Changing a nanobody against a bacterial dTTP/UTP pyrophosphatase

The target is a bacterial dTTP/UTP pyrophosphatase, an enzyme that hydrolyzes these nucleotides.

Target sequence: MYKTEKKLILASASPRRKSMLENLGIRFSICSAEIDEEPRPGEMPENLVVRLATEKVQSVAQRYPESWVLGADTIVCINDEILGKPTDQDEAVEMLMRLSGTTHDVFTGYSLLHRVYAIERSGYRRSGVSFGAFDLATAQAYVATGEPLDKAGAYGIQGLGSGLVREITGSYTSIVGIPLDSVISLLTEYGVISSVIAG

The binder is a nanobody, numbered sequentially along its chain rather than by an antibody scheme.

Starting sequence: QVQLVESGGGLVQAGGSLRLSCAASGYLGDIRYMGWFRQAPGKEREGVAAMKLKYDKALYADSVKGRFTISRDKGKNTVYLQMDSLKPEDTATYYCAAGRGFTGYSENAHWGQGTQVTVSS

Predicted complex (target, then binder):
């Protein structure tokens, strides 16, 4: 569906972001960045995800100034608390029990940068996720699979965690890890990709 | 219910140091963060430093990073803010806050009454 016309780097090690872009036929290389991902005290979720996505692409673009660099960051927010990745299985169970039977927000920020052209574009998407009510035994069983341990909020909507989700509002791809509608629009705007008839 | 009592404010010359304390009492079972906010006259309240109580993880505003240090005494439910290399711009009322999160300062937080820090040039 899409053809990649210019050099593109994904500044993310996320398998989910990689797979979503690959499934569209977009070609890119991967170069992740190590940045300080800590929130600032009182930082709003939308500002945090945009800042982190931007810092990731800035870090990578210094090494690859002639490539387009795309980055993203995803967090889960409930009752004004940011839920990052759990540090261990007990924290993962605790996070899931806090999310059970309620609605939380997922924020994903994205950033597109080209160092030489001095282009930097960013944005975010806020989406709602409602969980069905589930008991402690269910949360423990899900955590034992290992699936939730590398994910914000201790769950993934695509895999084994899909059965926990009752309803979503907003962007499915943003909840997974990158708002594809926004990202495709940006990549097309700058001619990094074009629409093609496969063949 | 949670009660927070700050102490340690005062007047200090630029370049000086102060140490703020915040003692927490009451039911603390759902408190996950304790931290410090400040408000100068005519300005909005801003976050300064926070600690995630599980693992004692410290977080700082960029304006104070490297100069301020938040720490905790687990046995006394007390957090401290060591403020070094103080600048006149640090002049504010400093409020201790505690809650389940720290993405904003207005919801799910308990607040102390504040302690004044004045840094003279």
């Amino acid at each position: 569906m899409y053809k990649t016309e210019k050099k593109l780097i994904l500044a993310s090690a996320s398998p989910r972001r990689k797979s979503m872009l690959e499934n569209l036929g977009i070609r890119f290389s991967i170069c992740s960045a190590e940045i300080d991902e800590e929130p600032r005290p009182g930082e709003m979720p939308e500002n945090l995800v945009v800042r982190l996505a931007t810092e990731k692409v800035q870090s990578v673009a210094q090494r690859y100034p002639e490539s387009w660099v795309l980055g993203a960051d995803t967090i889960v927010c409930i009752n004004d608390e940011i839920l990052g990745k759990p540090t261990d299985q007990d924290e993962a169970v605790e996070m899931l029990m806090r999310l059970s039977g309620t609605t939380h927000d997922v924020f994903t920020g994205y950033s597109l940068l080209h160092r030489v052209y001095a282009i930097e574009r960013s944005g975010y998407r806020r989406s709602g996720v409602s969980f069905g009510a589930f008991d402690l035994a269910t949360a423990q069983a899900y955590v034992a699979t290992g699936e939730p341990l590398d994910k914000a909020g201790a769950y993934g909507i695509q895999g084994l965690g899909s059965g926990l989700v009752r309803e979503i509002t907003g962007s499915y791809t943003s909840i997974v890890g990158i708002p594809l509608d926004s990202v495709i629009s940006l990549l097309t705007e700058y001619g990094v990709i074009s629409s093609v008839i496969a063949g | 219910q949670v009660q927070l009592v700050e102490s340690g404010g005062g007047l200090v010359q630029a370049g000086g140091s102060l140490r703020l304390s915040c003692a927490a009492s009451g039911y603390l079972g759902d408190i996950r963060y304790m931290g410090w906010f400040r408000q100068a006259p005519g300005k909005e309240r801003e976050g300064v430093a926070a600690m995630k109580l599980k693992y004692d993880k410290a977080l700082y505003a960029d304006s104070v990073k490297g100069r301020f240090t938040i720490s905790r005494d687990k046995g006394k439910n007390t957090v401290y803010l060591q403020m070094d290399s103080l600048k006149p711009e640090d002049t504010a009322t400093y409020y201790c806050a505690a809650g389940r999160g720290f993405t904003g300062y207005s919801e799910n937080a308990h607040w102390g009454q504040g302690t004044q820090v004045t840094v003279s040039s």

The target's site includes a loop from Asp36 to Met44, a loop and strand from Asn79 to Ile82, and helix residues Pro45, Glu94 and Arg98. It is largely acidic, with some nonpolar side chains among the charges. All structures and outcomes here are computed, and none has been tested by experiment. Each step is compared with the parent sequence, the best design up to that point.

The first step, Y55I/L59P, is expected to hurt. In CDR2, Tyr55 only grazes the target's Thr87 and Asp88, and isoleucine finds no lasting partner. Leu59 rests against target Glu38 and Pro41, whereas proline reaches only Glu38. Losing that nonpolar contact may contribute, and the starting sequence remains the parent.

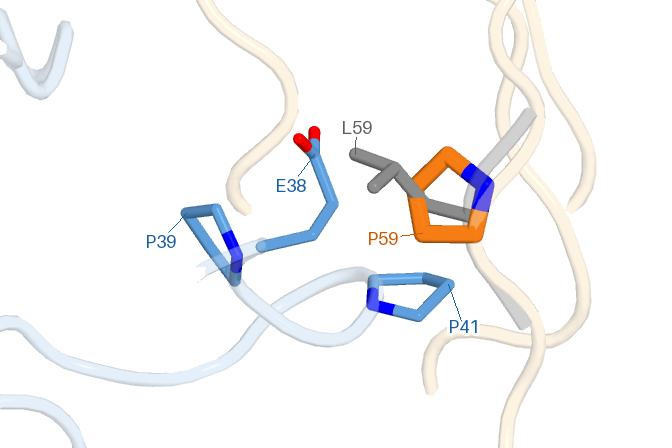
L59P near target Glu38, Pro39 and Pro41, with the old side chain in gray, the new one in orange and target residues in blue. The close-ups each come from a single predicted structure, whose polar contacts are dashed; the discussion ignores those that don't recur across predictions.

R32K/Y55D is predicted to be beneficial. In CDR1, Arg32 forms a salt bridge with target Glu94 but lies against the similarly charged Arg98. Lysine keeps that bridge and adds one to target Glu81, plausibly a better use of the charge. Asp55 makes no stable contact, though its contribution cannot be separated out. Both changes enter the parent sequence.

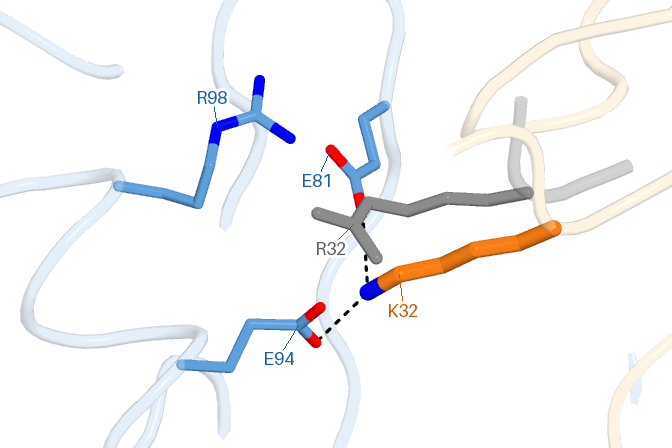
R32K with target Glu81, Glu94 and Arg98.

K54N/R100D is expected to reduce affinity sharply, and the model cannot place the variant reliably. Lys54 in CDR2 only brushes target Thr87, while Arg100 in CDR3 lies against target Glu81 and Arg98. Aspartate might suit Arg98, but it could also be repelled by Glu81. The parent stays.

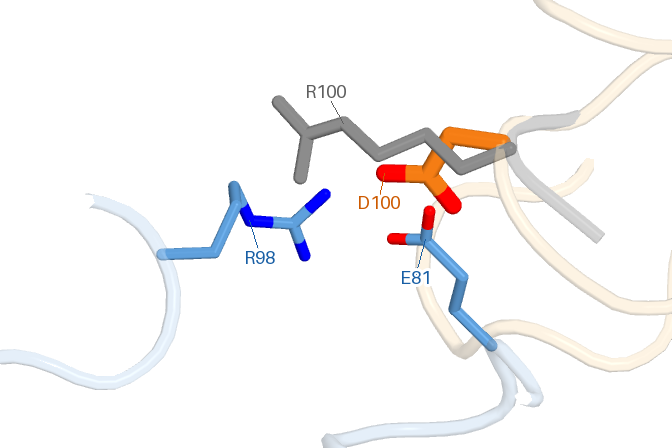
R100D laid onto the parent's pose, with target Glu81 and Arg98.

For F102I/Y105N, both in CDR3, the predicted effect is positive. Phe102 contacts target Pro41, whereas isoleucine fits along Pro39, Arg40 and Pro41 and keeps the backbone hydrogen bond to Gly42. Its branched shape may follow this loop better than a flat ring does. Position 105 trades target Met44 for Asp80, and the binder's Lys32 loses its bridge to Glu94. The pair is carried into the parent sequence.

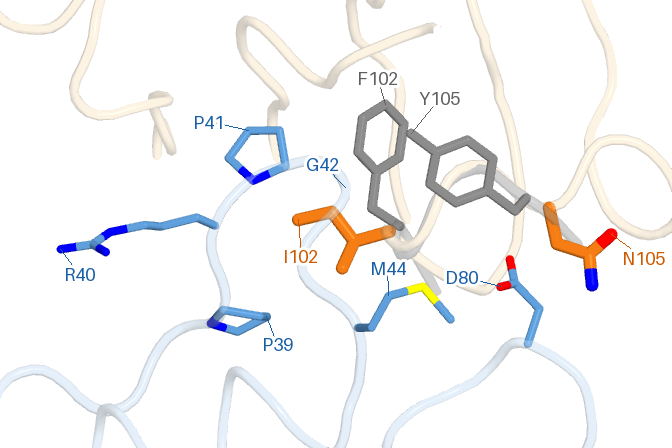
F102I/Y105N with target Pro39 through Gly42, Met44 and Asp80.

With G101D/T103D, the design is much less likely to bind, by the model, and no dependable pose emerges. In CDR3, Gly101 sits near target Asp80 and Glu81, while Thr103 touches Met44 and hydrogen-bonds to Asp80. Adding carboxylates beside these acids probably causes repulsion. Neither change is kept.

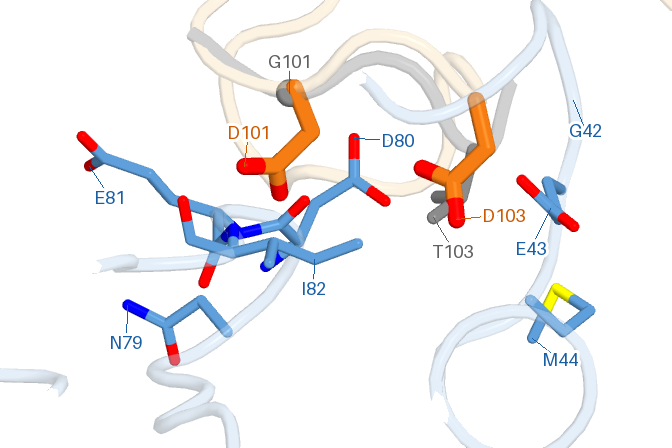
G101D/T103D laid onto the parent's pose, with target Gly42 through Met44 and Asn79 through Ile82.

K57S/I102V is predicted to be strongly deleterious. Lys57 in CDR2 bridges to target Asp36 and lies along Glu38, and the short, neutral serine does neither. Val102 keeps the backbone bond to target Gly42 and still touches Pro39, but gives up Arg40 and Pro41. Either loss could matter, and the parent stands.

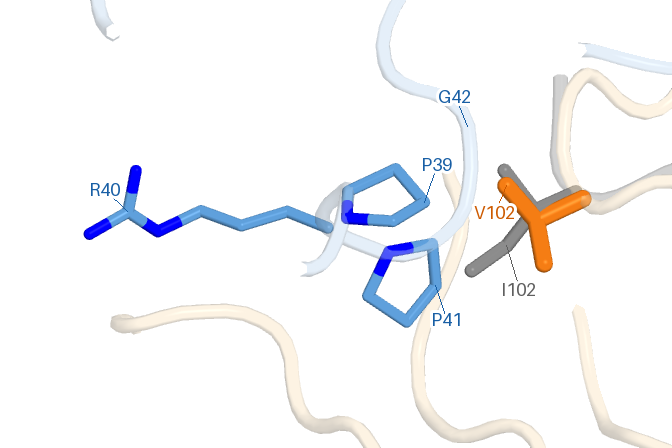
I102V with target Pro39, Arg40, Pro41 and Gly42.

The next step, K54N/R100N, is expected to hurt badly. Arg100 forms a salt bridge with target Glu81 in the current parent, while asparagine merely skims that region. Asn54 has no lasting contact. The lost bridge is an attractive explanation, but both replacements of Arg100 so far come with K54N, so the cause is unresolved. The pair is dropped.

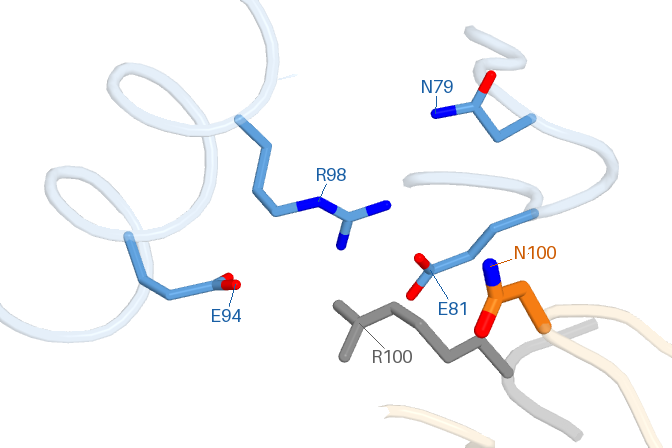
R100N with target Asn79, Glu81, Glu94 and Arg98.

The predicted effect of G101T/N108L, in CDR3, is negative. Thr101 gains contact with target Glu81, and position 108 stays marginal, near Asn79. However, the binder's Ile102 loses target Arg40, and its Thr103 shifts toward Pro39 and Ile82, losing the hydrogen bond to Asp80. Replacing the flexible glycine may reshape the loop. The parent is retained.

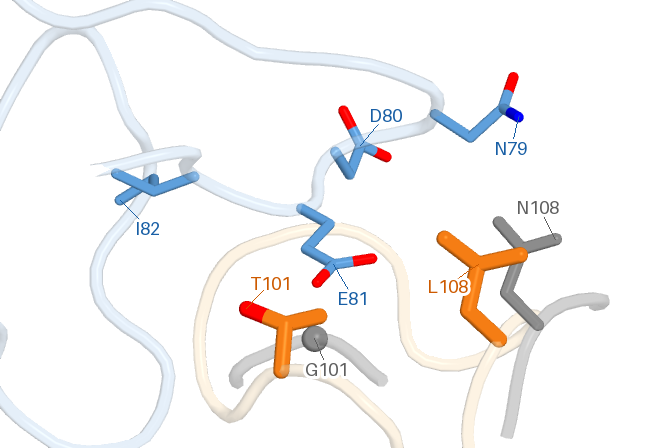
G101T/N108L with target Asn79, Asp80, Glu81 and Ile82.

I102Y/G104Y is expected to reduce affinity. Tyr104 reaches target Gly42 and Met44, where the CDR3 glycine only brushes Asp80. Tyr102 keeps target Pro39 and the Gly42 backbone bond but loses Arg40 and Pro41. The added bulk apparently does not make up for the poorer fit along this loop, and neither tyrosine is adopted.

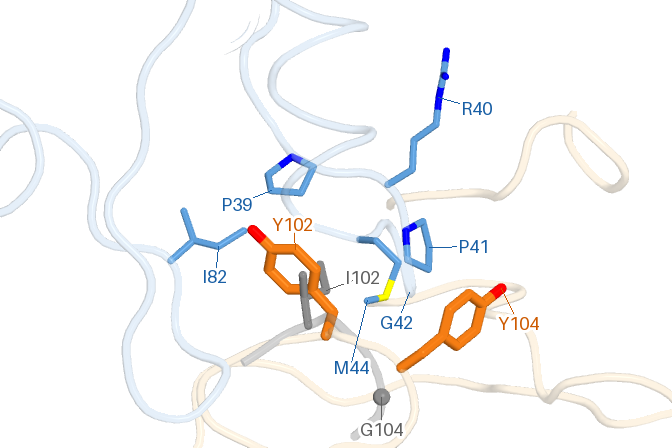
I102Y/G104Y with target Pro39 through Gly42, Met44 and Ile82.

L59N/N105H leaves the design less likely to bind, by the model. Like proline earlier, Asn59 keeps target Glu38 but loses Pro41, suggesting that leucine's nonpolar reach is useful. His105 adds target Met44 to its Asp80 contact, and the binder's Lys32 and Lys54 gain salt bridges, but its Thr103 loses the bond to Asp80. The parent is unchanged.

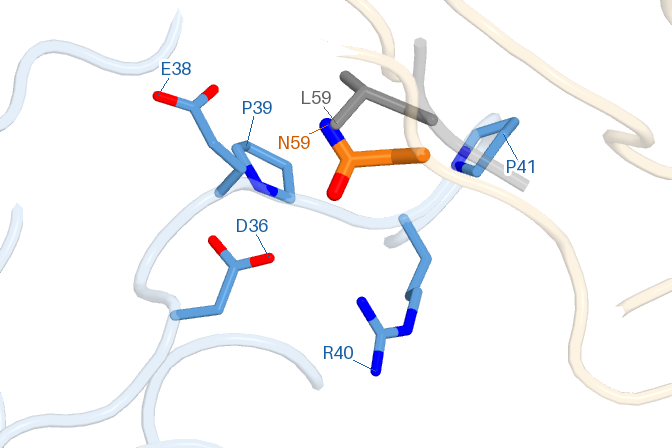
L59N with target Asp36 and Glu38 through Pro41.

K57E/L59K is predicted to be highly deleterious, with no trustworthy pose. Glutamate at 57 would face target Asp36 and Glu38 with the same charge, where lysine offers the opposite one. Lys59 would put a charge where leucine covers target Pro41, and it evidently does not rescue the pair. Both are discarded.

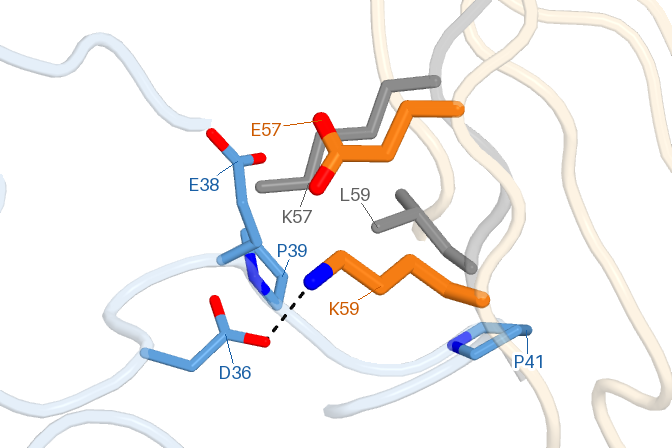
K57E/L59K with target Asp36, Glu38, Pro39 and Pro41.

For R100Q/N108Y, the predicted effect is strongly negative, and the binder's placement is uncertain. Glutamine cannot form arginine's salt bridge with target Glu81, and tyrosine adds bulk where Asn108 hardly meets Asn79 and Asp80. Lys54 is intact here, which strengthens the case that Arg100 matters. The parent stays.

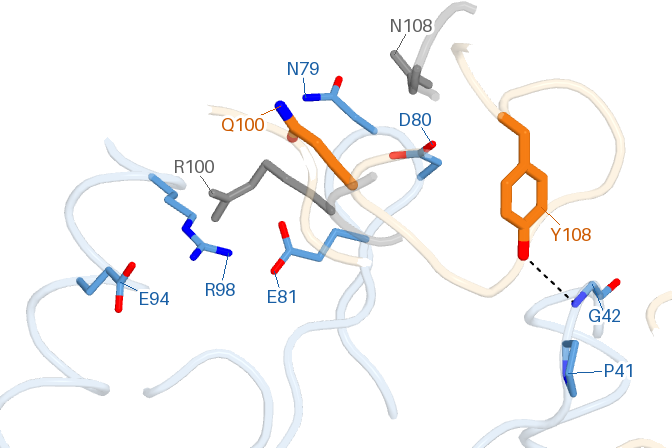
R100Q/N108Y with target Pro41, Gly42, Asn79 through Glu81, Glu94 and Arg98.

I102F/N105F is expected to hurt considerably. Restoring Phe102 keeps target Pro41 and the Gly42 bond but gives up Pro39 and Arg40. Phe105 leaves target Asp80 and only grazes Met44, and the binder's Thr103 loses its bond to Asp80. This roughly reverses the earlier F102I/Y105N pair, again without separating the positions, and is not kept.

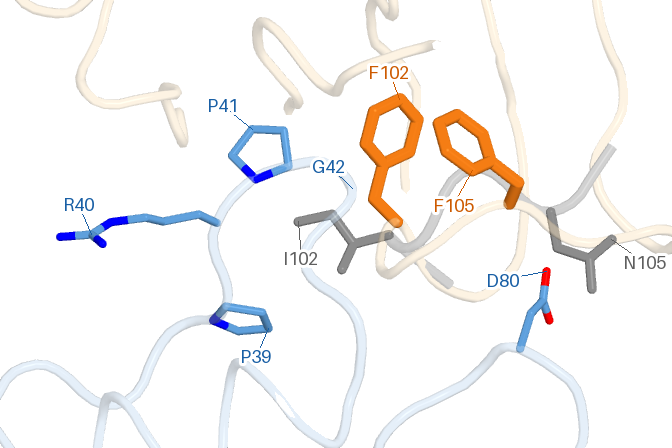
I102F/N105F with target Pro39 through Gly42 and Asp80.

R100K/T103I is expected to reduce affinity greatly. Lys100 is still positive but scarcely reaches target Glu81, so arginine's length and broad guanidinium group may matter as well as its charge. Ile103 lies against target Pro45, Asp80 and Ile82, but lacks threonine's hydroxyl for bonding to Asp80. The parent carries on.

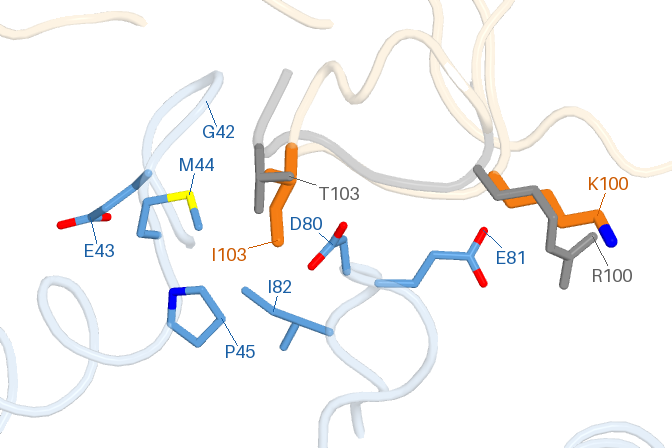
R100K/T103I with target Gly42 through Pro45 and Asp80 through Ile82.

G104L/N108D is predicted to be deleterious. Leu104 finds no regular partner, and Asp108 brings a negative charge close to target Asp80. Although the binder's Ser106 gains a hydrogen bond to Asp80, its Lys52 and Arg100 lose their bridges to target Glu38 and Glu81. Repulsion or an altered loop shape could be responsible. The changes are set aside.

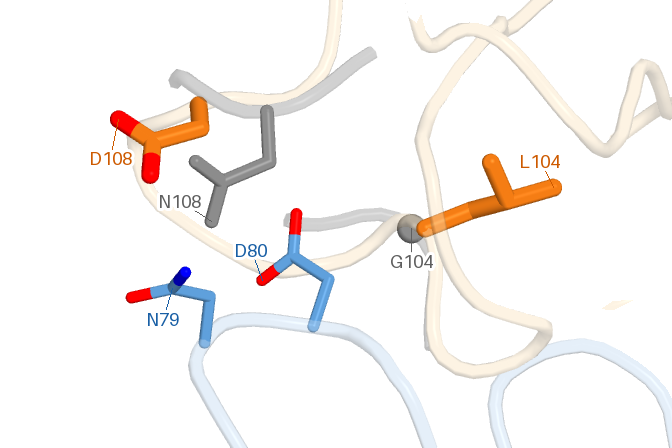
G104L/N108D with target Asn79 and Asp80.

K57L/I102E makes the design far less likely to bind, by the model, which settles on no reliable pose. Leucine cannot pair with target Asp36 as Lys57 does, and glutamate puts a charge where Ile102 follows target Pro39 through Pro41. Both plausibly disrupt the fit, and the parent remains.

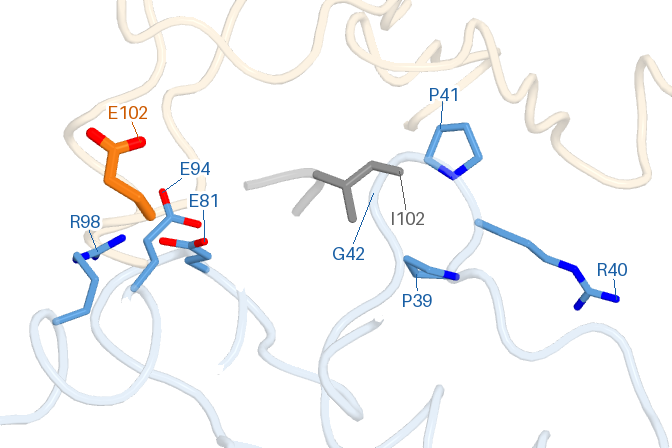
I102E laid onto the parent's pose, with target Pro39 through Gly42, Glu81, Glu94 and Arg98.

T103S/G104P is predicted to be neutral. Ser103 leaves target Met44 and Asp80 and hydrogen-bonds to the Gly42 backbone, while Pro104, like glycine, only brushes Asp80. The binder's Asn105 backbone and Asn108 now hydrogen-bond to Asp80, which may compensate. With no clear gain, the parent is kept.

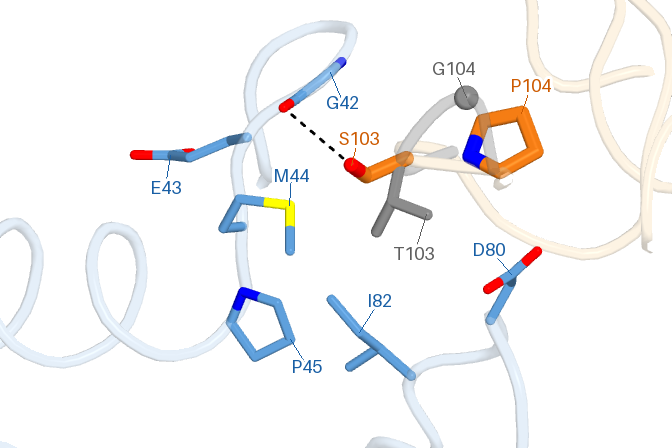
T103S/G104P with target Gly42 through Pro45, Asp80 and Ile82.

The best design overall carries R32K/Y55D/F102I/Y105N. It is predicted to be much better than the start, although confidence in its interface is only moderate.

Final sequence: QVQLVESGGGLVQAGGSLRLSCAASGYLGDIKYMGWFRQAPGKEREGVAAMKLKDDKALYADSVKGRFTISRDKGKNTVYLQMDSLKPEDTATYYCAAGRGITGNSENAHWGQGTQVTVSS

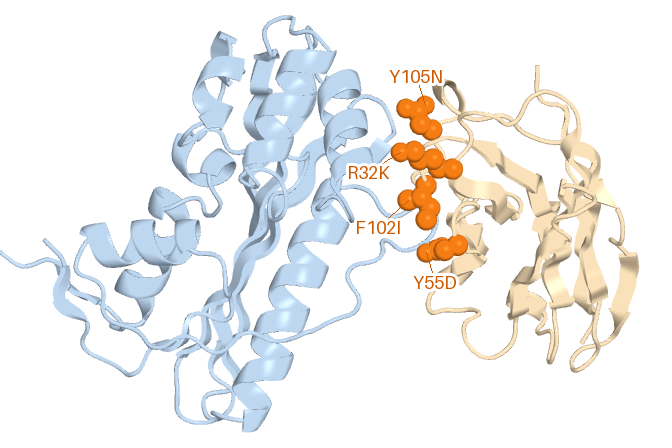
The final complex, with the target in pale blue, the binder in pale orange and the changed side chains as orange spheres.

The predictions favor a binder that meets this target's acids with long, positive side chains: Lys57 at target Asp36, Lys52 at Glu38, and Lys32 and Arg100 at Glu81, despite the nearby Arg98. They also favor aliphatic cover for the target's proline-containing loop, with Leu59 on Pro41 and Ile102 along Pro39 to Pro41, its backbone bonded to Gly42. In the framework, Phe37 meets target Gly42 and Asp62 pairs with Arg40, though neither is varied. Near target Asp80, small polar residues such as Thr103 and Asn105 are preferred, with some freedom over which residue supplies the hydrogen bond.

Because changes come in pairs, these individual preferences are inferences. The predictions argue against replacing Lys57 or Arg100, placing new acids beside target Asp36, Asp80 or Glu81, and swapping Leu59 or Ile102 for side chains that cover less of the loop.